Editing an antibody Fv against 6-carboxy-5,6,7,8-tetrahydropterin synthase

The target was 6-carboxy-5,6,7,8-tetrahydropterin synthase from Caldilineae, or possibly one domain of it, with the sequence: MYTLAIRRSFIAQRLPAAGGREGGLRSHHYLAEFMLEGEGLDSNGYLVDFEDLGVQVEAVIDAFRDQTLDEIDAFAGLHPSIELFSRILCQRLDDLLYAPNVAAISIKLWEDEQAWAAYDLERA

The site combined helical residues (D62, A63, F64, E71, D73, A74, R92, D95 and L96) with loop residues (Q67, I72, A76, G77 and L78). All structures and binding outcomes here were computed, not measured.

The starting Fv was: VH: EVQLQQSGAELVKAGASVKLSCPASGLSITDFGMHWVKQRPEQGLEWIGRIDPLAGDIKFDPKFQGKATITADTSSNTAYLQLSSLTSEDTAVYYCARFASGDEDYWGQGTTLTVSS VL: DIQMTQSSSSFSVSLGDRVTITCKATEDVYGFLAWYQQKPGSAPRLLISGASTLQTGVPSRFSGSGSGKDYTLSITSLQTEDVATYYCQQYFKPPRTFGGGTKLEIK

Predicted structure:
Amino acid sequence: MYTLAIRRSFIAQRLPAAGGREGGLRSHHYLAEFMLEGEGLDSNGYLVDFEDLGVQVEAVIDAFRDQTLDEIDAFAGLHPSIELFSRILCQRLDDLLYAPNVAAISIKLWEDEQAWAAYDLERA
Amino acid sequence: EVQLQQSGAELVKAGASVKLSCPASGLSITDFGMHWVKQRPEQGLEWIGRIDPLAGDIKFDPKFQGKATITADTSSNTAYLQLSSLTSEDTAVYYCARFASGDEDYWGQGTTLTVSS
Amino acid sequence: DIQMTQSSSSFSVSLGDRVTITCKATEDVYGFLAWYQQKPGSAPRLLISGASTLQTGVPSRFSGSGSGKDYTLSITSLQTEDVATYYCQQYFKPPRTFGGGTKLEIK
Repeated sequence: MYTLAIRRSFIAQRLPAAGGREGGLRSHHYLAEFMLEGEGLDSNGYLVDFEDLGVQVEAVIDAFRDQTLDEIDAFAGLHPSIELFSRILCQRLDDLLYAPNVAAISIKLWEDEQAWAAYDLERA
Repeated sequence: EVQLQQSGAELVKAGASVKLSCPASGLSITDFGMHWVKQRPEQGLEWIGRIDPLAGDIKFDPKFQGKATITADTSSNTAYLQLSSLTSEDTAVYYCARFASGDEDYWGQGTTLTVSS
Repeated sequence: DIQMTQSSSSFSVSLGDRVTITCKATEDVYGFLAWYQQKPGSAPRLLISGASTLQTGVPSRFSGSGSGKDYTLSITSLQTEDVATYYCQQYFKPPRTFGGGTKLEIK
């Protein structure tokens, strides 16, 4: 089983959760770490080409960078918690990634230095 | 089994109001947003809006502000669409739907509204 | 609002054809795009979400692709049961908007 990971950071804004403290829109500095796993390498010895992966990870993040997450309907009206956000980011990378040798994609998403959520996806 | 079993066909006079219902079974409407979609005869689909029944958050397509009111009753597990000041442009099939956020969609069978002059 | 335009309102097709339906957005929707099939008298059926993810129970002859503003639904080896109207929908930002629909008709 081969593993590789890539990290990107970005800023986005959201409102506090319902029932939390009152306040307006707040900026969050997110760190996304995607991890890919698989048993096969391509003819160049790569699980995935990092340059190609980097382009696709940036494309996933671009939808959210500098946006107000509460205005993005992909959250289907739910609060954009890091749990839900990690799932959406992971599923978007899975949608974009053409790599039949990758068996699993996971993410760890940080909204500050102390708090993170993860989502694990097995590819069919 | 999840079902969105919409109310039956309505024939209503122009200028009146109507309230369409979407009772849900097999899921709780507090767990997901409920959407409404309009389809006029021989025409496409138009998203009207949604409600998150737990938070009470409502979003509308601006075209339907003042025309449509979306509500929910969590105790009966039912979403509602009220249409006011009906005109012939309101003659359509109205769907309630639970759209996927990475899982399955569920759609009601549709309620046919006919607005008579 | 993000507007969705399907290039044709109808296609005349033959069984076994490869059919391609295109959908263009006025703004980037970042792959938050769905394709629906609707037959007369029925609610729309979700075929594809995330631009390319085929839903459970949908035949493998259906596929989706695209990015940015430009998206495509393809049907290989058209079957009689595929005669329907097809809609794209963006779900990136409200209001959720549908394309105008593309009706497939057998010639």

Numbering runs sequentially along each chain. Binder residues are marked VH or VL, and unmarked residues belong to the target. Each step was compared with the template, the best design up to that point.

The first step changed Y to S at position 91 of VL. The tyrosine had packed against A74 and shared a backbone hydrogen bond with it. Predicted affinity decreased. The complex could not be modelled reliably, but serine may have been too small to support the loop against A74.

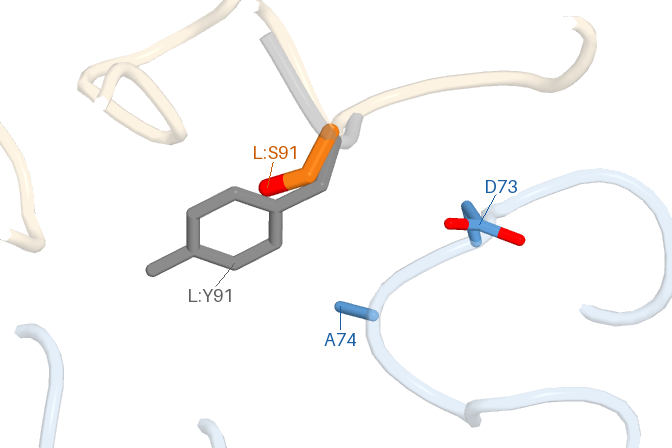
VL Y to S at position 91 beside D73 and A74, with the old side chain gray, the new one orange and target residues blue. Throughout, dashed lines are the polar contacts of just the one model drawn; the text counts only contacts that most of the models share.

The next edit was Y to R at position 30 of VL, where the ring had rested on D62 and A63 and the backbone had hydrogen-bonded to R92. The variant was predicted to bind much more weakly, and its placement was uncertain. A flat ring probably suited this helical surface better than a flexible cation, despite the nearby acid.

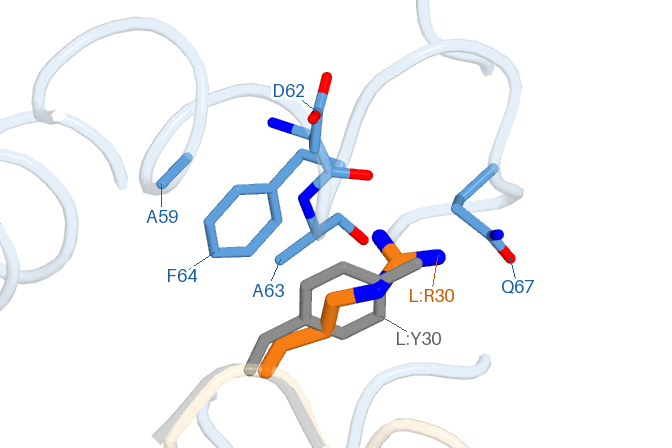
VL Y to R at position 30, overlaid on the earlier pose near D62 and A63.

The third step combined D to E at position 52 of VH with G to N at position 31 and Y to F at position 91 of VL. VH D52 had grazed G77 and L78, VL G31 had grazed R92, and VL Y91 had lain against A74. Predicted affinity was lower. No dependable structure emerged, and the loss could not be assigned to one edit.

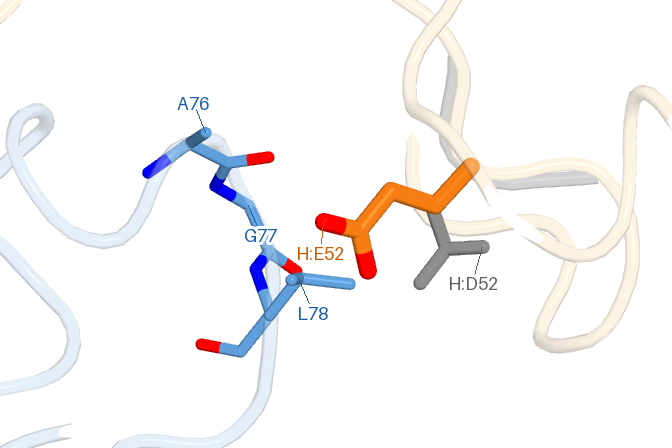
VH D to E at position 52, overlaid on the earlier pose near A76, G77 and L78.

S to L at position 101 of VH was then tried with Y to V at position 91 and K to N at position 93 of VL. VH S101 had hydrogen-bonded to A74 and R87, VL Y91 to A74, and VL K93 to Q67. Predicted affinity fell sharply, and the binding mode was unresolved. Lost polar contacts or the missing ring could each have contributed.

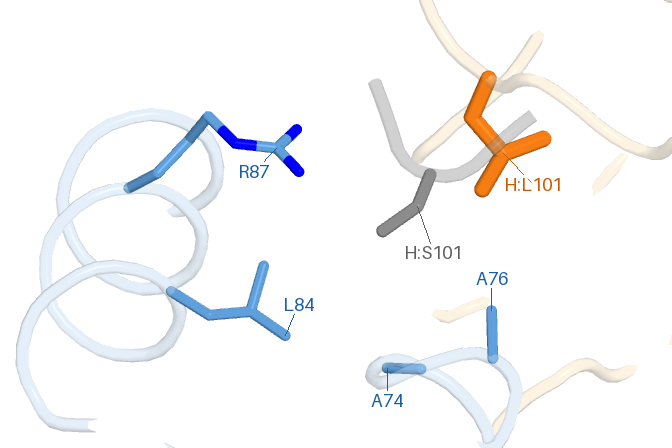
VH S to L at position 101, overlaid on the earlier pose near A74 and R87.

The fifth step changed P to H at position 94 of VL, replacing a proline that packed on D73. Predicted affinity was much lower. With no trustworthy model the cause remained open, though histidine is bulkier and lacks proline's restraint on the backbone.

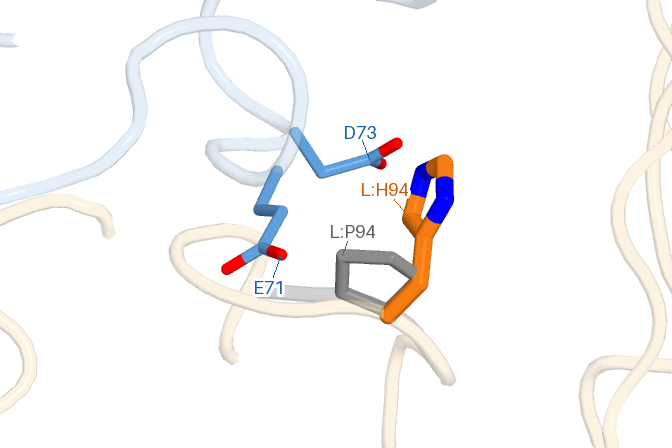
VL P to H at position 94, overlaid on the earlier pose near E71 and D73.

Next came R to P at position 50 of VH, with Y to K at position 30 and F to Q at position 92 of VL. VH R50 had formed a salt bridge with D73 and touched G77. VL Y30 had covered D62 and A63, while VL F92 had packed on A63 and I72 and bonded to D73 backbone to backbone. This design was predicted to bind far more weakly and found no convincing orientation. Removing a charge pair and two rings at once offered several possible causes.

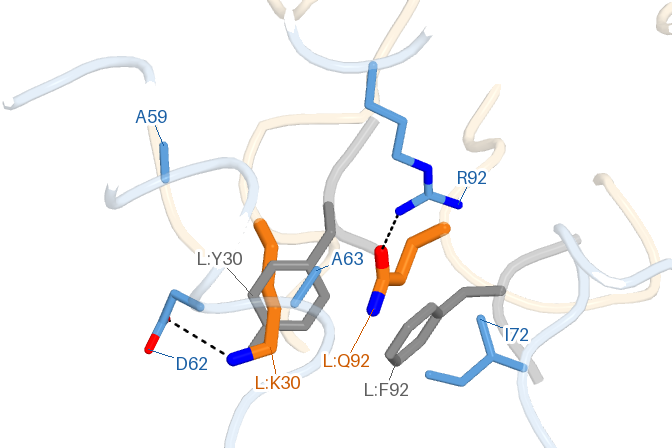
VL F to Q at position 92 and Y to K at position 30, near D62, A63, I72 and R92.

The seventh step was G to F at position 50 of VL, whose backbone had hydrogen-bonded to R92. Predicted affinity decreased greatly. The complex was not reliably placed, but so close an approach plausibly left no room for a ring.

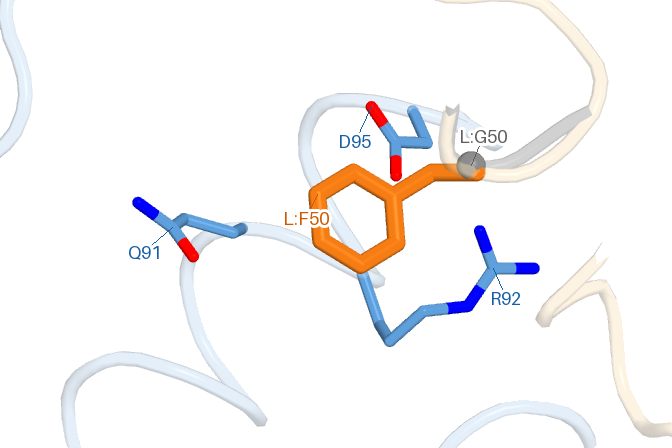
VL G to F at position 50, overlaid on the earlier pose near Q91, R92 and D95.

The eighth step changed D to N at position 52 of VH, at the fringe of G77 and L78. Predicted affinity increased, and the variant became the template. The asparagine brushed A76 as well as those two residues. Such light contacts explained little, although a neutral amide able to donate a hydrogen bond may have suited this uncharged loop better than an acid.

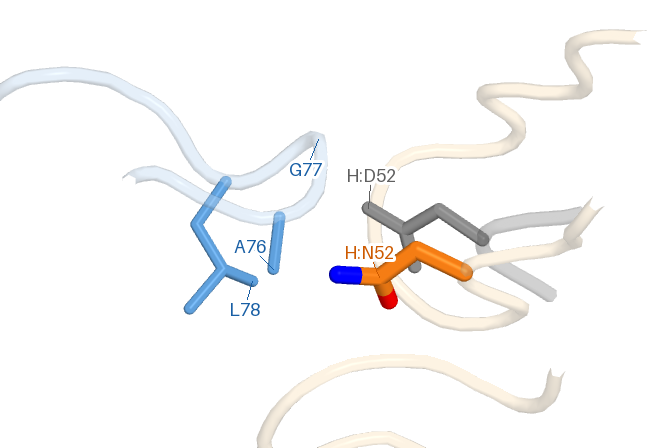
VH D to N at position 52 beside A76, G77 and L78.

Three VL edits followed: T to S at position 53, F to W at position 92 and R to L at position 96. VL T53 had hydrogen-bonded to D95, VL F92 had lain on A63 and I72, and VL R96 had packed on D73 and formed a salt bridge with it. Predicted affinity was far lower. The model was too uncertain to give contacts or to separate the edits.

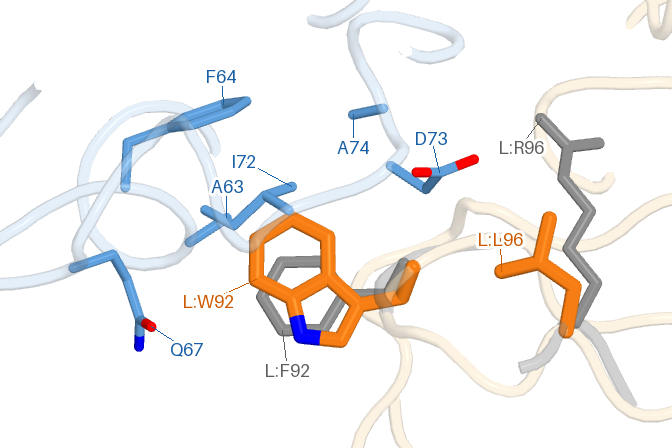
VL F to W at position 92 and R to L at position 96, near A63, I72 and D73.

The tenth step was G to L at position 102 of VH, which had only skimmed Q91. Predicted affinity was essentially unchanged, and the template stayed as it was. The leucine packed on R87 and I88, so there was apparently room for it, but the added contact brought no net benefit.

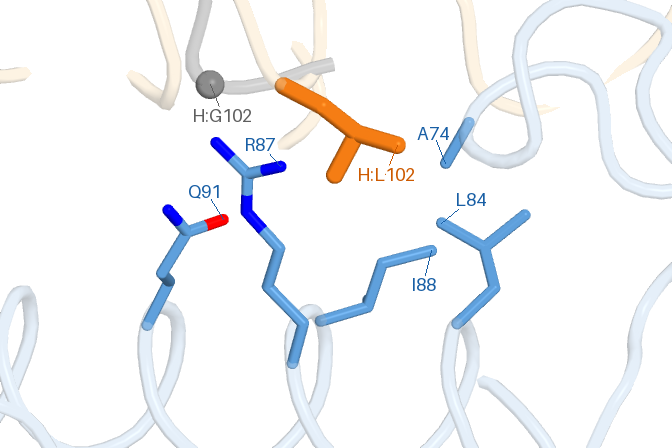
VH G to L at position 102 near R87, I88 and Q91, with the old binder overlaid on the new pose.

R to L at position 96 of VL was then made alone, again replacing the arginine paired with D73. The variant was predicted to bind more tightly and became the template. The leucine still packed on D73, without the salt bridge. Elsewhere VH L54 gained contact with L78, VH A55 with G77 and VL K93 with E71, while VL F32 lost F64, A74 and I88. The shorter side chain may have let the Fv settle toward the target loop, with VH R50 still available to balance D73. The ninth step's loss therefore probably arose from its other edits or from the combination.

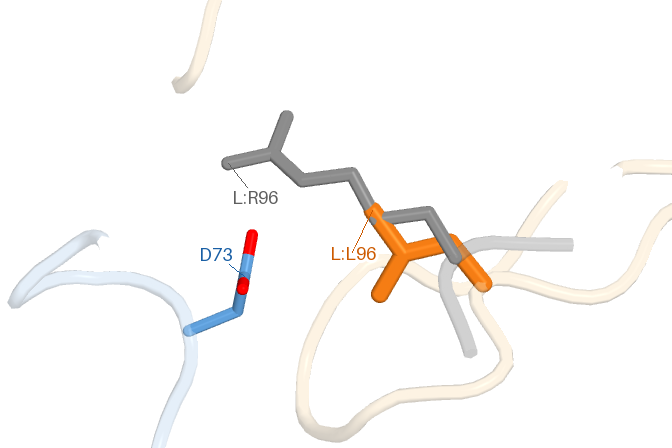
VL R to L at position 96 beside D73.

The twelfth step changed P to S at position 94 of VL, where the proline still rested on D73. Predicted affinity decreased. The serine hydrogen-bonded to D73, but VH A55 lost contact with G77 and VL K93 with I72. The new bond seemingly did not repay the loss of proline's shape and rigidity.

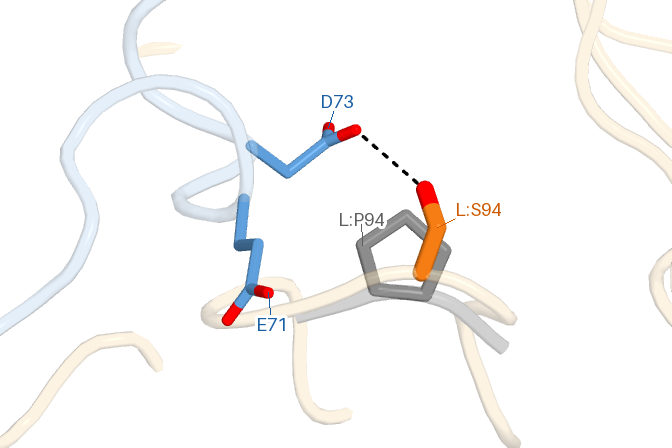
VL P to S at position 94 beside E71 and D73.

D to N at position 57 of VH was next combined with Y to H at position 30 and G to R at position 50 of VL. VH D57 had packed on G77, VL Y30 had covered D62 and A63, and VL G50 now lay only lightly against R92. Predicted affinity dropped steeply, with no credible arrangement of the complex. Both VL positions had already been sensitive to single edits, and arginine near R92 could have added repulsion, but no cause was isolated.

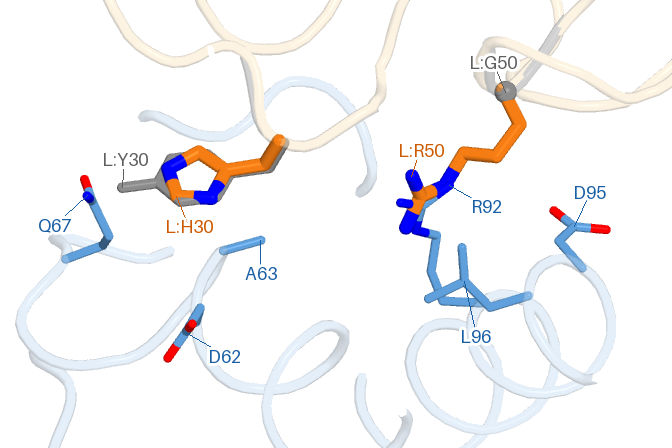
VL Y to H at position 30 and G to R at position 50, overlaid on the earlier pose near D62, A63, R92 and D95.

The fourteenth step was P to G at position 94 of VL, once more removing the ring against D73. The design was predicted to bind much more weakly. The glycine backbone hydrogen-bonded to D73, VH S101 bonded to A74, and VH R50 touched G77. VH N52 moved its hydrogen bond from the backbone of A76 to that of G77, while VH L54 and VH A55 lost their packing on L78 and G77. Together with histidine and serine, this suggested that proline held a loop shape on which the wider interface depended.

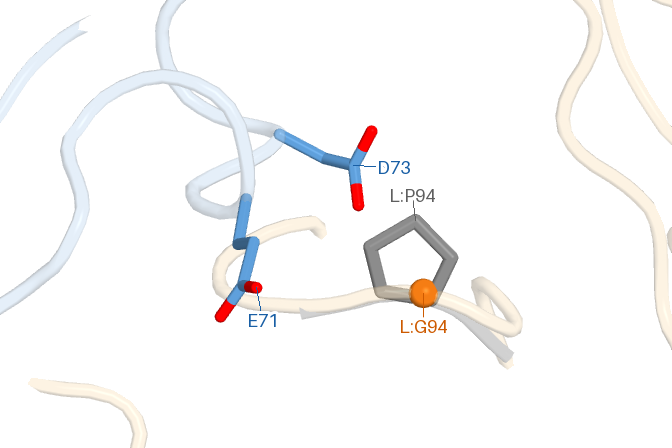
VL P to G at position 94 beside E71 and D73.

The fifteenth step combined G to D at position 56 and F to L at position 99 of VH with S to V at position 52 of VL. None of these residues had a persistent target contact in the template. Predicted affinity was higher, and all three edits were kept. The valine lightly touched D95 and L96, and the VH positions remained out of steady contact. These contacts did not explain the gain, and no single edit could be credited.

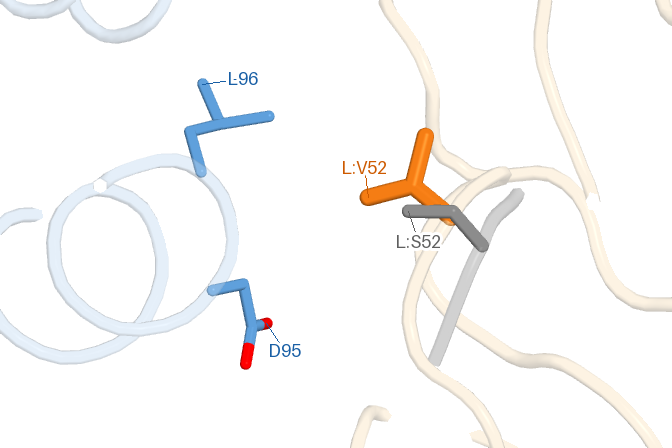
VL S to V at position 52 beside D95 and L96.

This design was the best overall, with a confidently modelled interface and a predicted affinity far higher than at the start. It carried VH N52, D56 and L99 together with VL V52 and L96, in the sequence: VH: EVQLQQSGAELVKAGASVKLSCPASGLSITDFGMHWVKQRPEQGLEWIGRINPLADDIKFDPKFQGKATITADTSSNTAYLQLSSLTSEDTAVYYCARLASGDEDYWGQGTTLTVSS VL: DIQMTQSSSSFSVSLGDRVTITCKATEDVYGFLAWYQQKPGSAPRLLISGAVTLQTGVPSRFSGSGSGKDYTLSITSLQTEDVATYYCQQYFKPPLTFGGGTKLEIK

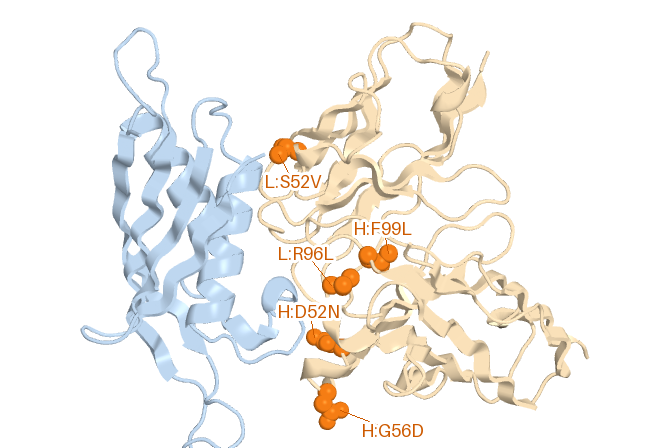
The final complex, with the target pale blue, the binder pale orange and side chains that differ from the start as orange spheres.

The predictions favored an interface centered on D73, with a salt bridge from VH R50, a backbone hydrogen bond from VL F92, and packing from the rigid VL P94 and the nonpolar VL L96. On one side, D62, A63 and I72 were covered by the aromatic rings of VL Y30 and VL F92, while VL F32 lay on R92 and the positive VL K93 reached Q67 and E71. On the other, the A76 to L78 loop favored a neutral amide at VH position 52 and packed against VH L54, A55 and D57. The predictions argued against arginine at VL position 30 or 96, a bulky side chain at VL position 50, a small one at VL position 91, and each replacement tried for VL P94, even those that added a hydrogen bond.